Researcher: The target is a DUF1659 domain-containing protein from Eubacteriales.

Target sequence: MAVVSTPVSSALSIKFKAGIDSKGKDIIKSKKFSNVKVTAAPDKLLEIGTALGSLLKNEFVSVERTDDSVLVNE

Starting antibody Fv: VH: QVQLVQSGAEVKKPGASVKVSCKAFGYNFKTQLIHWVRQAPGQGLEWVGWILALFDKKNYAQKFQGRVTMTRDTSISTAYMELSRLRSDDTAVYYCARRNNYIPGLDIWGQGTMVTVSS VL: DIQMTQSPSSVSASVGDRVTIACRASESIGNDLNWYQQRPGKAPQLLIYAASRLQSGVPSRFSGSGSGTDFTLTINSLQPEDFATYYCQQSDPLSVTFGGGTKLEIK

Backbone model:
């Protein structure tokens, strides 16, 4: 009997600069896109995420992926 | 090197259409916006619209709605702008320009295409 | 649409002078303001983005400031190559607009 990590959901986030705070530091905000297939290829997600970033009026920072998994006995 | 190369000058009569091409080199054409900006002789810059090749998504300035069509061919990394029902006040240099994925400005510009509309 | 008003429409200055060019938005645009330089017969070139960030390769004598509705471009110690027309631009992808331009001429 082995414990396995089973993927259940993935999400894509894009991060961007949304202004400067009172101390002169960049304010970072994100937009999250849920319902990404857990099997989606990282290079495809990067391509899609950077294209979405080009639609922003803001300076773009990064594409990030969040994966959720459940731990189960097999 | 990163650059945009546009098609050559055009002379048209009122009522005709013109299609200007913009070929991209040295970067991922699909993921970065191509803007079209025109400049009448002696005048300022006027935004026409943009296209995002990956999604075939477009946005046109209200002034050009119904007269402009922006298309692309990703296999040759080329964007197109077609302007129909030309008038003499459409005489201008038409630029294509790239919006970088990261920087909100237009960081690479084509050389411009002079379009002259005269009777 | 957001209207962008530049002032002055032209300015005469000498090499070595400090010049300030203003740009005003008809509504708040945060820091979504870019500046371009256009030399005679050439395409525009990006100078400053996000109100105050210098594009790669742009000399440090150029600076931008402002937020909301009021923005300035400052050129410290003008050089001969700086005599050009300058445009501001708000970059909302729903409706991009340019200022009317400021022509900087040699005195």
């Amino acid at each position: 009997m082995a414990v396995v990590s089973t993927p259940v959901s993935s999400a894509l986030s894009i991060k961007f600069k949304a202004g400067i705070d009172s101390k002169g530091k960049d304010i970072i905000k994100s937009k999250k896109f849920s319902n990404v297939k857990v099997t989606a290829a990282p290079d495809k997600l990067l391509e899609i995420g950077t294209a979405l970033g080009s639609l922003l009026k803001n300076e773009f920072v990064s594409v990030e992926r969040t994966d959720d998994s459940v731990l189960v006995n097999e | 090197q990163v650059q945009l190369v546009q098609s050559g000058a055009e002379v048209k009569k009122p009522g005709a259409s013109v299609k200007v091409s913009c070929k991209a080199f040295g970067y991922n054409f699909k993921t970065q916006l191509i803007h079209w900006v025109r400049q009448a002789p002696g005048q300022g810059l006027e935004w026409v619209g943009w296209i995002l090749a990956l999604f075939d998504k477009k946005n046109y300035a209200q002034k050009f709605q119904g007269r402009v069509t922006m298309t692309r061919d990703t296999s040759i990394s080329t964007a197109y702008m077609e302007l129909s029902r030309l008038r003499s006040d459409d005489t201008a240099v038409y630029y294509c320009a790239r919006r970088n994925n990261y920087i909100p400005g237009l960081d690479i510009w084509g050389q411009g295409t002079m379009v002259t509309v005269s009777s | 649409d957001i209207q962008m008003t530049q002032s002055p429409s032209s300015v005469s200055a000498s090499v070595g002078d400090r010049v300030t060019i203003a740009c005003r938005a008809s509504e708040s645009i945060g820091n979504d303001l870019n500046w371009y330089q256009q030399r005679p017969g050439k395409a525009p070139q990006l100078l400053i983005y996000a109100a105050s960030r210098l594009q790669s390769g742009v000399p440090s004598r150029f600076s931008g400031s402002g937020s909301g509705t009021d923005f300035t471009l400052t050129i410290n110690s003008l050089q001969p190559e700086d005599f050009a027309t300058y445009y501001c631009q708000q970059s909302d992808p729903l409706s991009v607009t340019f200022g009317g331009g400021t022509k900087l001429e040699i005195k």

Modeller: All structures and outcomes here are computed predictions, with no binding measured.

Researcher: Numbering sequentially along each chain, assess whether changing light leucine 94 to asparagine damages binding.

Modeller: It doesn't; predicted binding improves, and this design becomes the incumbent. Neither residue at this CDR-L3 position keeps a steady contact with the target. Elsewhere, heavy Leu33 comes to rest against target Leu55, so the benefit may be indirect, but the local contacts don't explain it.

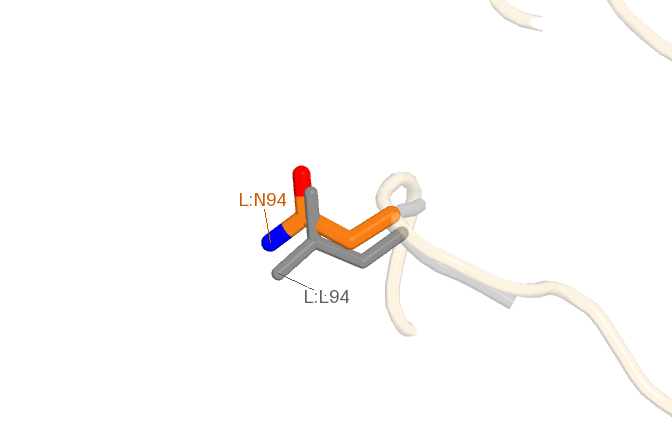
Light leucine 94 to asparagine, with the old side chain gray and the new one orange; target residues, blue in close-ups, are too distant to appear. Each close-up shows one of several predicted models, with close polar atoms joined by dashes; a bond that most other predictions lack is treated as absent in the text.

Researcher: If heavy leucine 54 to tyrosine goes in, is the complex more or less stable?

Modeller: Less stable, by prediction, so leucine stays. In CDR-H2, it lies against Glu47 and Ala51 on the target helix. Tyrosine keeps both and reaches target Ile48, but heavy Leu33 loses target Leu55. The larger ring may shift the fit along the helix, costing more than it adds.

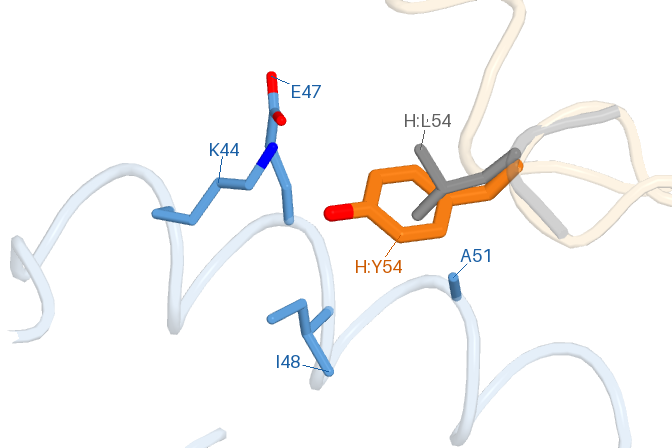
Heavy leucine 54 to tyrosine, with target Lys44, Glu47, Ile48 and Ala51.

Researcher: For light glutamine 55 to histidine, which way does binding move, if at all?

Modeller: No directional change is predicted, and the incumbent stands. Neither side chain at this CDR-L2 position engages the target steadily, which fits the neutral result.

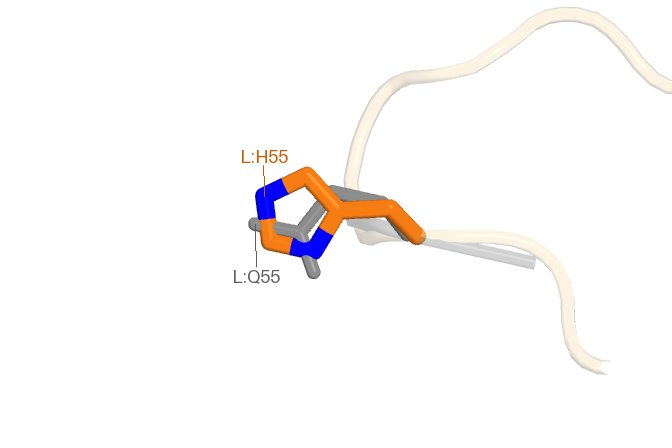
Light glutamine 55 to histidine, with no target residue near enough to draw.

Researcher: Does light arginine 53 to lysine leave affinity intact?

Modeller: Yes, predicted affinity is intact, though the edit isn't kept. This CDR-L2 arginine forms salt bridges with target Asp26 and Glu59, close to the like charge of target Lys17. Lysine has the same positive neighbour and bridges only to Glu59. Keeping the charge appears to be enough.

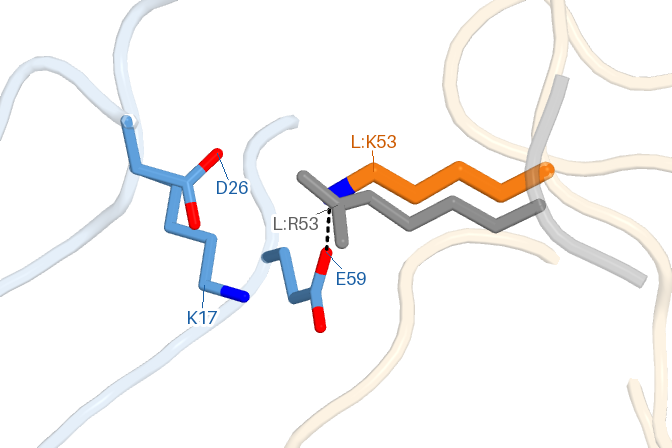
Light arginine 53 to lysine, with target Lys17, Asp26 and Glu59.

Researcher: Assess whether heavy tyrosine 102 to aspartate damages binding.

Modeller: It does; predicted binding suffers badly, and the edit is dropped. This CDR-H3 tyrosine lies against target Phe60, and their backbones share a hydrogen bond. With aspartate, the binder can't be placed reliably, so its contacts are unknown. A short, charged side chain is probably a poor substitute for a ring beside phenylalanine.

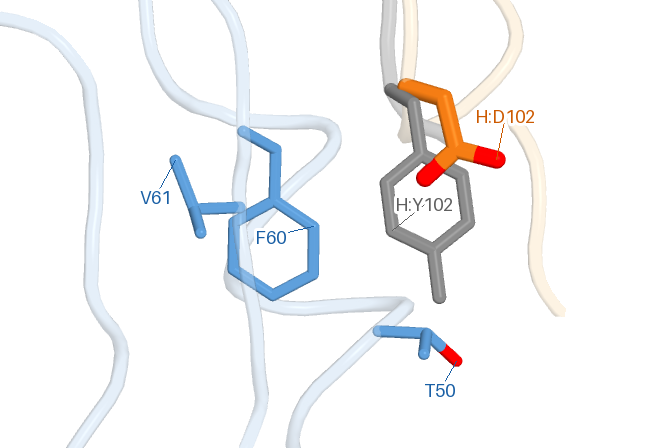
Heavy tyrosine 102 to aspartate, overlaid on the incumbent's pose, with target Thr50, Phe60 and Val61.

Researcher: If heavy threonine 31 to isoleucine and light serine 91 to glutamine go in together, is the complex more or less stable?

Modeller: About equally stable in the prediction, so the incumbent remains. In CDR-H1, isoleucine keeps threonine's contacts with target Glu47 and Ala51 and adds Thr50, but loses the backbone hydrogen bond to target Ser54. In CDR-L3, serine only grazes target Lys57, whereas glutamine hydrogen-bonds to its backbone.

Elsewhere, heavy Leu33 leaves target Leu55, heavy Asn101 loses its bond to target Ser54, and heavy Tyr102 loses its backbone bond with target Phe60. Gains and losses may cancel, but this design alone can't separate the edits.

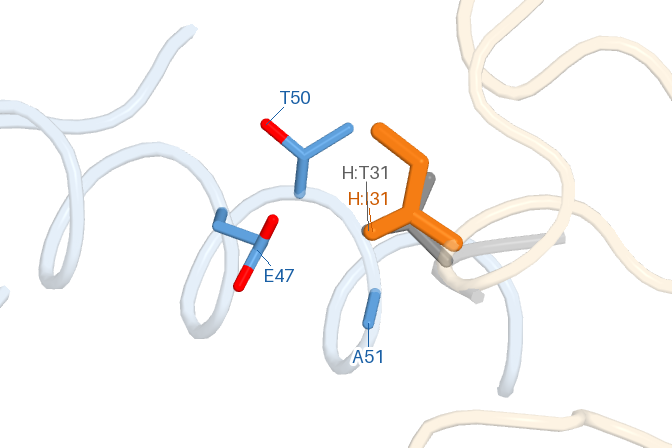
Heavy threonine 31 to isoleucine, with target Glu47, Thr50 and Ala51.

Researcher: For heavy lysine 30 to tyrosine with heavy proline 104 to aspartate, what is the direction of any change?

Modeller: Steeply downward: predicted binding deteriorates, and neither edit is kept. In the incumbent, heavy Lys30 in CDR-H1 forms a salt bridge with target Glu47, and heavy Pro104 in CDR-H3 sits against target Asn58 and Glu59. The variant has no dependable pose. Tyrosine removes a complementary charge, and aspartate could be repelled by Glu59, so either edit or both may be responsible.

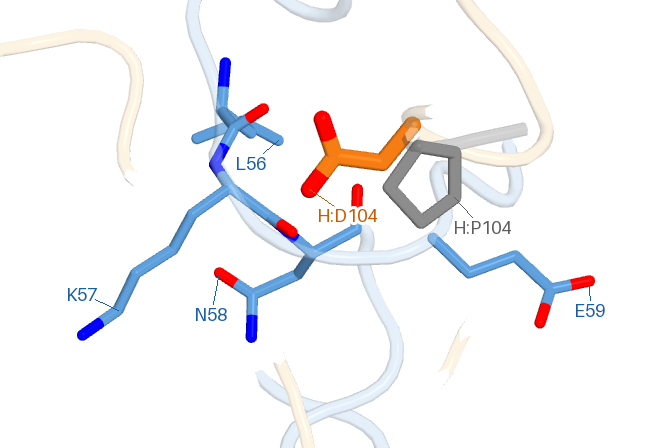
Heavy proline 104 to aspartate, overlaid on the incumbent's pose, with target Leu56, Lys57, Asn58 and Glu59.

Researcher: Does heavy arginine 99 to asparagine leave affinity intact?

Modeller: No, predicted affinity drops sharply, so arginine stays. From CDR-H3, it touches target Ser54 and hydrogen-bonds to the backbone of target Leu56 and Asn58, just past the helix. Arginine suits the exposed carbonyls typical of a helix end. Asparagine is probably too short to do the same, although its complex is too uncertain to show that.

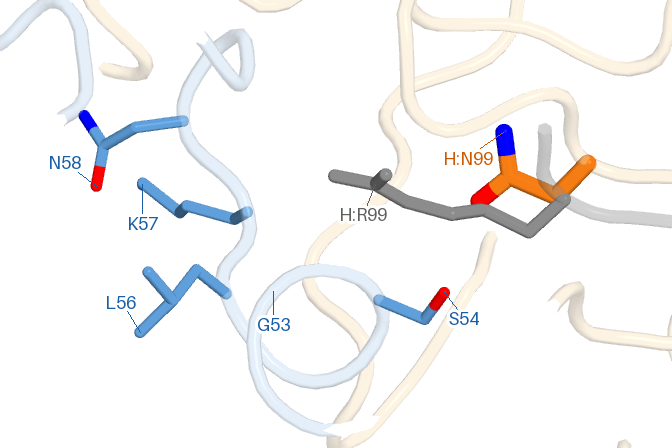
Heavy arginine 99 to asparagine, with target Gly53, Ser54, Leu56, Lys57 and Asn58.

Researcher: Assess whether heavy tyrosine 102 to glutamate damages binding.

Modeller: It does; modelled binding suffers, and tyrosine is retained. No trustworthy pose emerges to show what becomes of the packing and backbone bond with target Phe60. The loss is milder than with aspartate, but both acids fall short, suggesting that this spot prefers a ring, dislikes negative charge, or both.

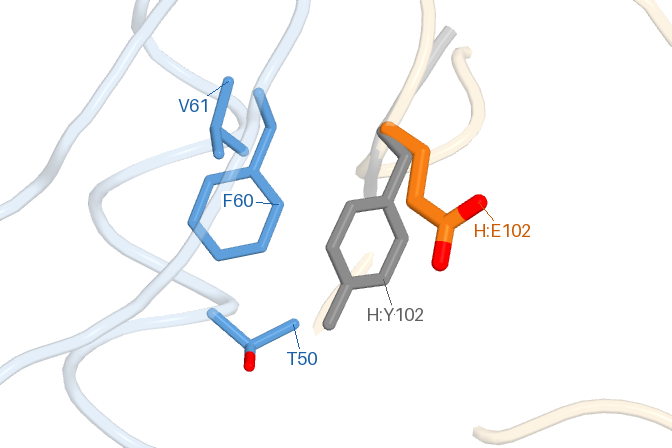
Heavy tyrosine 102 to glutamate, with target Thr50, Phe60 and Val61.

Researcher: If heavy leucine 54 to isoleucine goes in, is the complex more or less stable?

Modeller: About equally stable, as computed, and the incumbent keeps leucine. Isoleucine still meets target Glu47 but gives up Ala51. Since tyrosine touches more of the helix and fares worse, a modest aliphatic shape seems to matter more here than added contact.

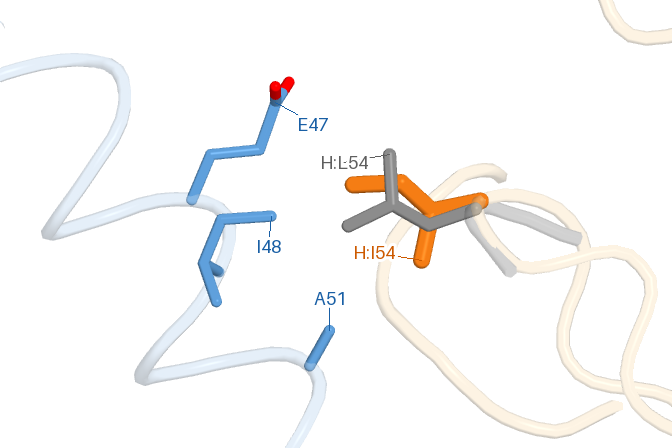
Heavy leucine 54 to isoleucine, with target Glu47, Ile48 and Ala51.

Researcher: For light serine 91 to glutamine alone, indicate the direction of any change.

Modeller: Strongly upward: predicted binding improves, and this is the new incumbent. Where serine hardly reaches target Lys57, the longer amide hydrogen-bonds to its backbone, plausibly anchoring that loop.

The heavy chain adjusts too. Its Asn28 gains a hydrogen bond to target Glu47, its Thr31 meets target Thr50, and its Leu54 meets target Ile48. Meanwhile, heavy Leu33 loses target Leu55, and heavy Arg99 loses its packing against target Ser54 and its bond to the Asn58 backbone. The same glutamine brings no gain alongside heavy Ile31, which implies that the isoleucine cancels its benefit.

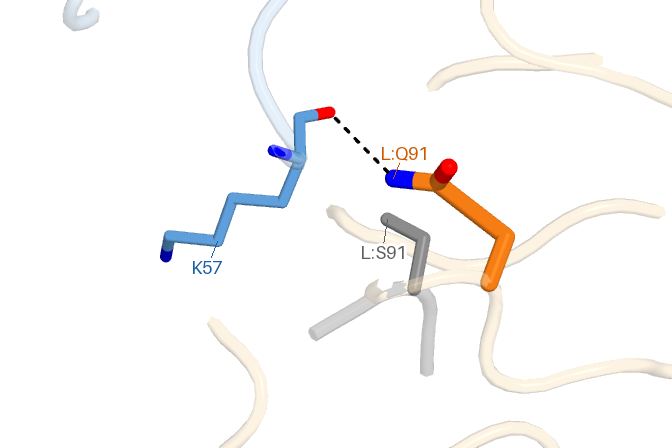
Light serine 91 to glutamine, with target Lys57.

Researcher: Does light proline 93 to alanine leave affinity intact?

Modeller: No, computed affinity drops, and proline stays. In the incumbent, this CDR-L3 residue nestles against target Leu56 and Lys57. Alanine keeps only Lys57, and neighbouring light Asp92 loses its own contact with that lysine. Proline's ring likely supplies both a packing surface and a restraint on the loop's shape.

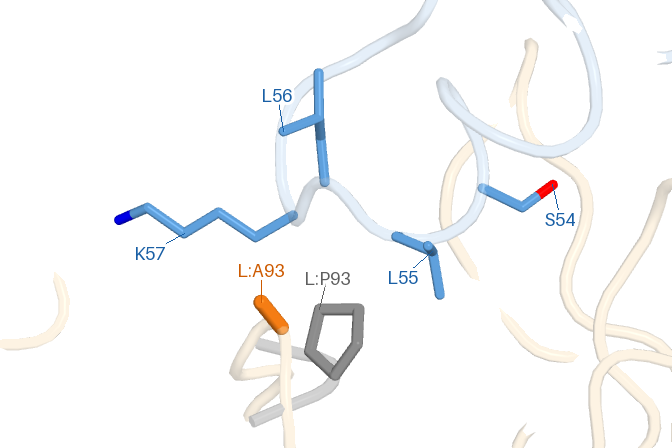
Light proline 93 to alanine, with target Ser54, Leu55, Leu56 and Lys57.

Researcher: Assess whether heavy proline 104 to threonine, together with light glutamine 55 to histidine, damages binding.

Modeller: It doesn't; predicted binding improves, and both edits enter the incumbent. Threonine rests against target Glu59 as proline does, light position 55 still has no lasting target contact, and heavy Arg99 loses a hydrogen bond to the backbone of target Lys57. These contacts don't explain the gain. Histidine's neutral result in an earlier design hints at threonine, but threonine is never tried alone, so the credit stays with the pair.

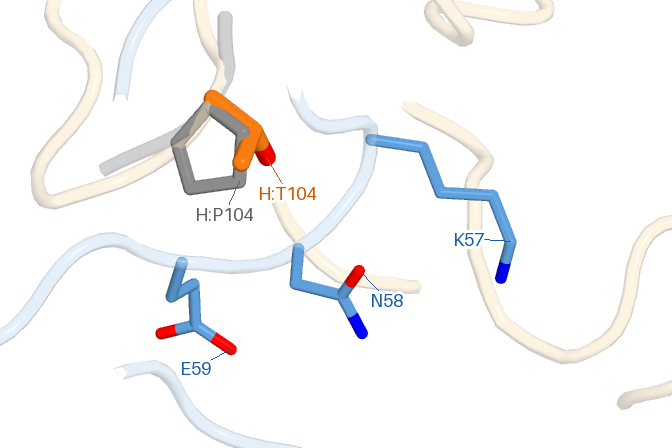
Heavy proline 104 to threonine, with target Lys57, Asn58 and Glu59.

Researcher: If heavy leucine 52 to tyrosine and light aspartate 92 to serine go in, is the complex more or less stable?

Modeller: Much less stable, by prediction, and both are discarded. Heavy Leu52 in CDR-H2 covers target Ala51 and Leu55, while light Asp92 in CDR-L3 lies against target Lys57. The variant's placement is unresolved. Tyrosine may crowd the helix, and serine removes a negative charge beside a lysine, but their effects can't be separated.

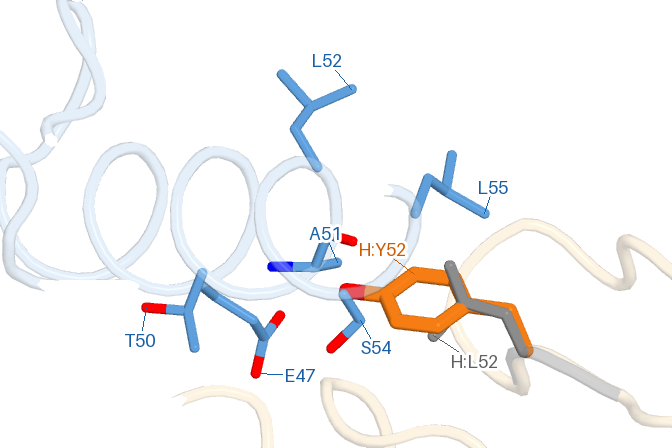
Heavy leucine 52 to tyrosine, overlaid on the incumbent's pose, with target residues including Ala51, Ser54 and Leu55.

Researcher: For heavy lysine 57 to phenylalanine, which way does binding move, if at all?

Modeller: Far downward in the prediction, so lysine remains. This CDR-H2 residue leans on target Leu55, presumably through its flexible hydrocarbon stem. Phenylalanine yields no reliable pose, leaving the cause uncertain. A rigid ring may not fit where lysine can bend and leave its charged tip in water.

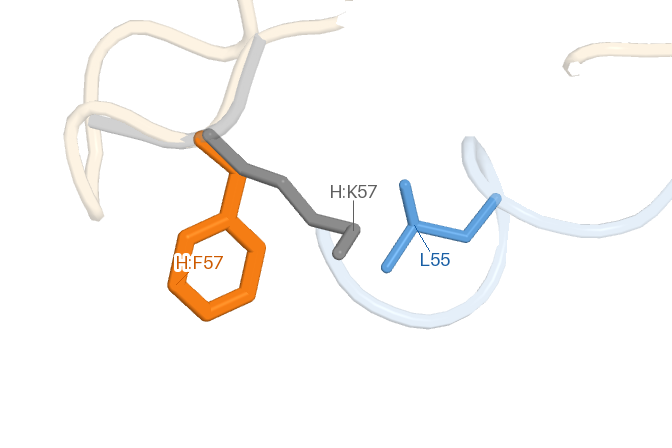
Heavy lysine 57 to phenylalanine, overlaid on the incumbent's pose, with target Leu55.

Researcher: Does light tyrosine 49 to arginine leave affinity intact?

Modeller: Yes, expected affinity is about the same, and the incumbent is unchanged. This framework tyrosine only brushes target Glu59. Arginine forms a salt bridge with it, and heavy Thr104 gains contact with target Asn58. The cost of stripping water from the charges may offset their attraction.

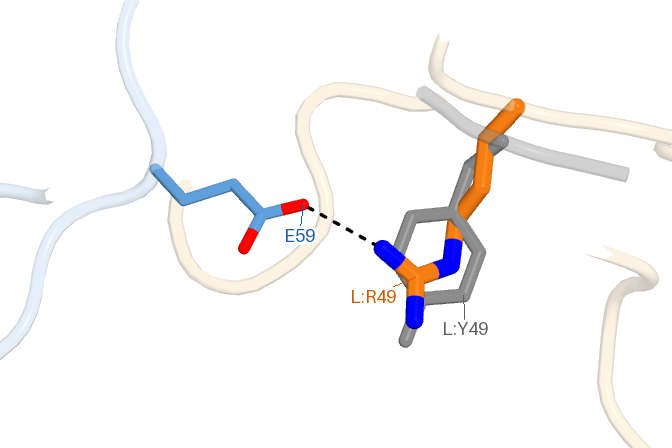
Light tyrosine 49 to arginine, with target Glu59.

Researcher: Assess whether heavy threonine 31 to phenylalanine damages binding.

Modeller: It does; predicted binding suffers severely, and threonine stays. Threonine fits against target Glu47, Thr50 and Ala51, with a backbone hydrogen bond to Ser54. Phenylalanine instead meets target Lys44, Glu47 and Ile48, and that bond disappears. Isoleucine also loses it, suggesting that larger hydrophobic side chains disturb how CDR-H1 sits on the helix.

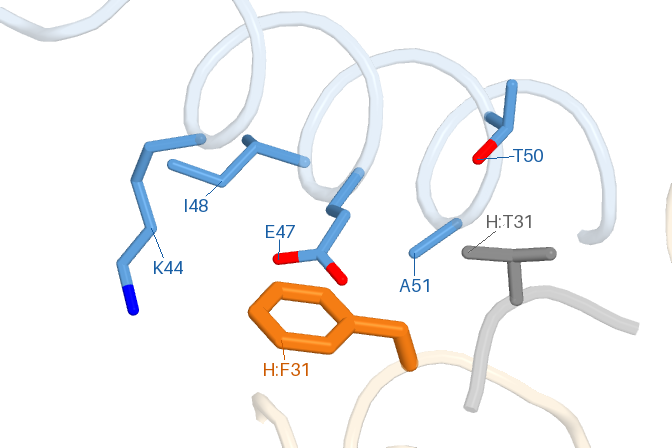
Heavy threonine 31 to phenylalanine, with target Lys44, Glu47, Ile48, Thr50 and Ala51.

Researcher: If light alanine 50 to asparagine goes in, is the complex more or less stable?

Modeller: About equally stable, as modelled, so the edit isn't adopted. Alanine in CDR-L2 makes only glancing contact with target Glu59, while asparagine hydrogen-bonds to it. That bond may simply replace one with water.

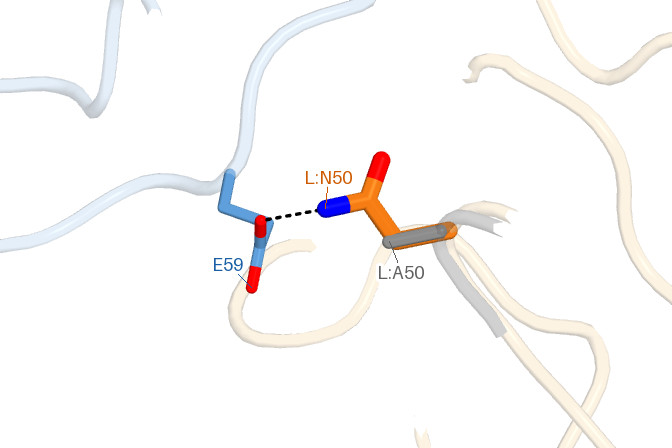
Light alanine 50 to asparagine, with target Glu59.

Researcher: Which design is best overall?

Modeller: The one carrying light leucine 94 to asparagine, light serine 91 to glutamine, light glutamine 55 to histidine and heavy proline 104 to threonine. It is predicted to bind far better than the start, and its interface is modelled with confidence.

Final sequence: VH: QVQLVQSGAEVKKPGASVKVSCKAFGYNFKTQLIHWVRQAPGQGLEWVGWILALFDKKNYAQKFQGRVTMTRDTSISTAYMELSRLRSDDTAVYYCARRNNYITGLDIWGQGTMVTVSS VL: DIQMTQSPSSVSASVGDRVTIACRASESIGNDLNWYQQRPGKAPQLLIYAASRLHSGVPSRFSGSGSGTDFTLTINSLQPEDFATYYCQQQDPNSVTFGGGTKLEIK

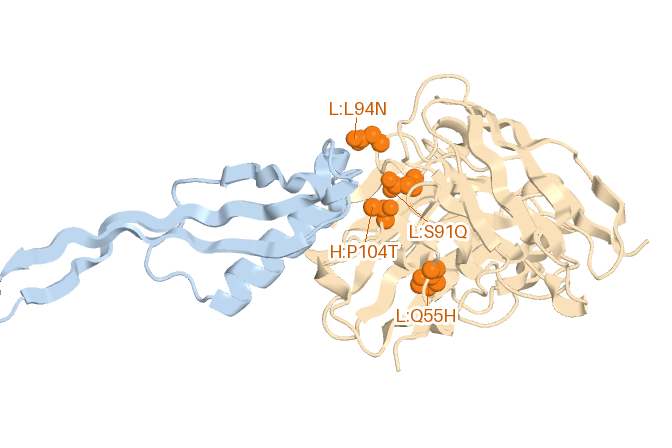
The whole final complex, with the target pale blue, the binder pale orange and the side chains that differ from the start as orange spheres.

Researcher: What does this target want from a binder?

Modeller: Along the target helix, the predictions favor a close fit without added bulk: threonine at heavy 31 and leucine or isoleucine at heavy 54. Heavy Trp50, Leu52, Phe55 and Lys57 cover the hydrophobic patch around target Ala51 and Leu55, while heavy Asn28 and Lys30 give target Glu47 polar and positive partners.

At the following target loop, they favor long side chains that reach its backbone, namely heavy Arg99 and light Gln91, the edit with the largest gain. Target Lys57 also has an acidic partner in light Asp32 and packing from light Asp92 and Pro93. Target Phe60 is better served by the ring of heavy Tyr102 than by either acid. Light Asn94 and the pairing of heavy Thr104 with light His55 are favored for reasons the contacts leave open.

The predictions argue against the aromatic replacements tried at heavy 31, 54 and 57, acids at heavy 102, shortening heavy Arg99 and giving up light Pro93. Tyrosine at heavy 30 or 52, aspartate at heavy 104 and serine at light 92 are suspect only from paired edits. Extra polar bonds to target Glu59 are tolerated but bring no predicted gain.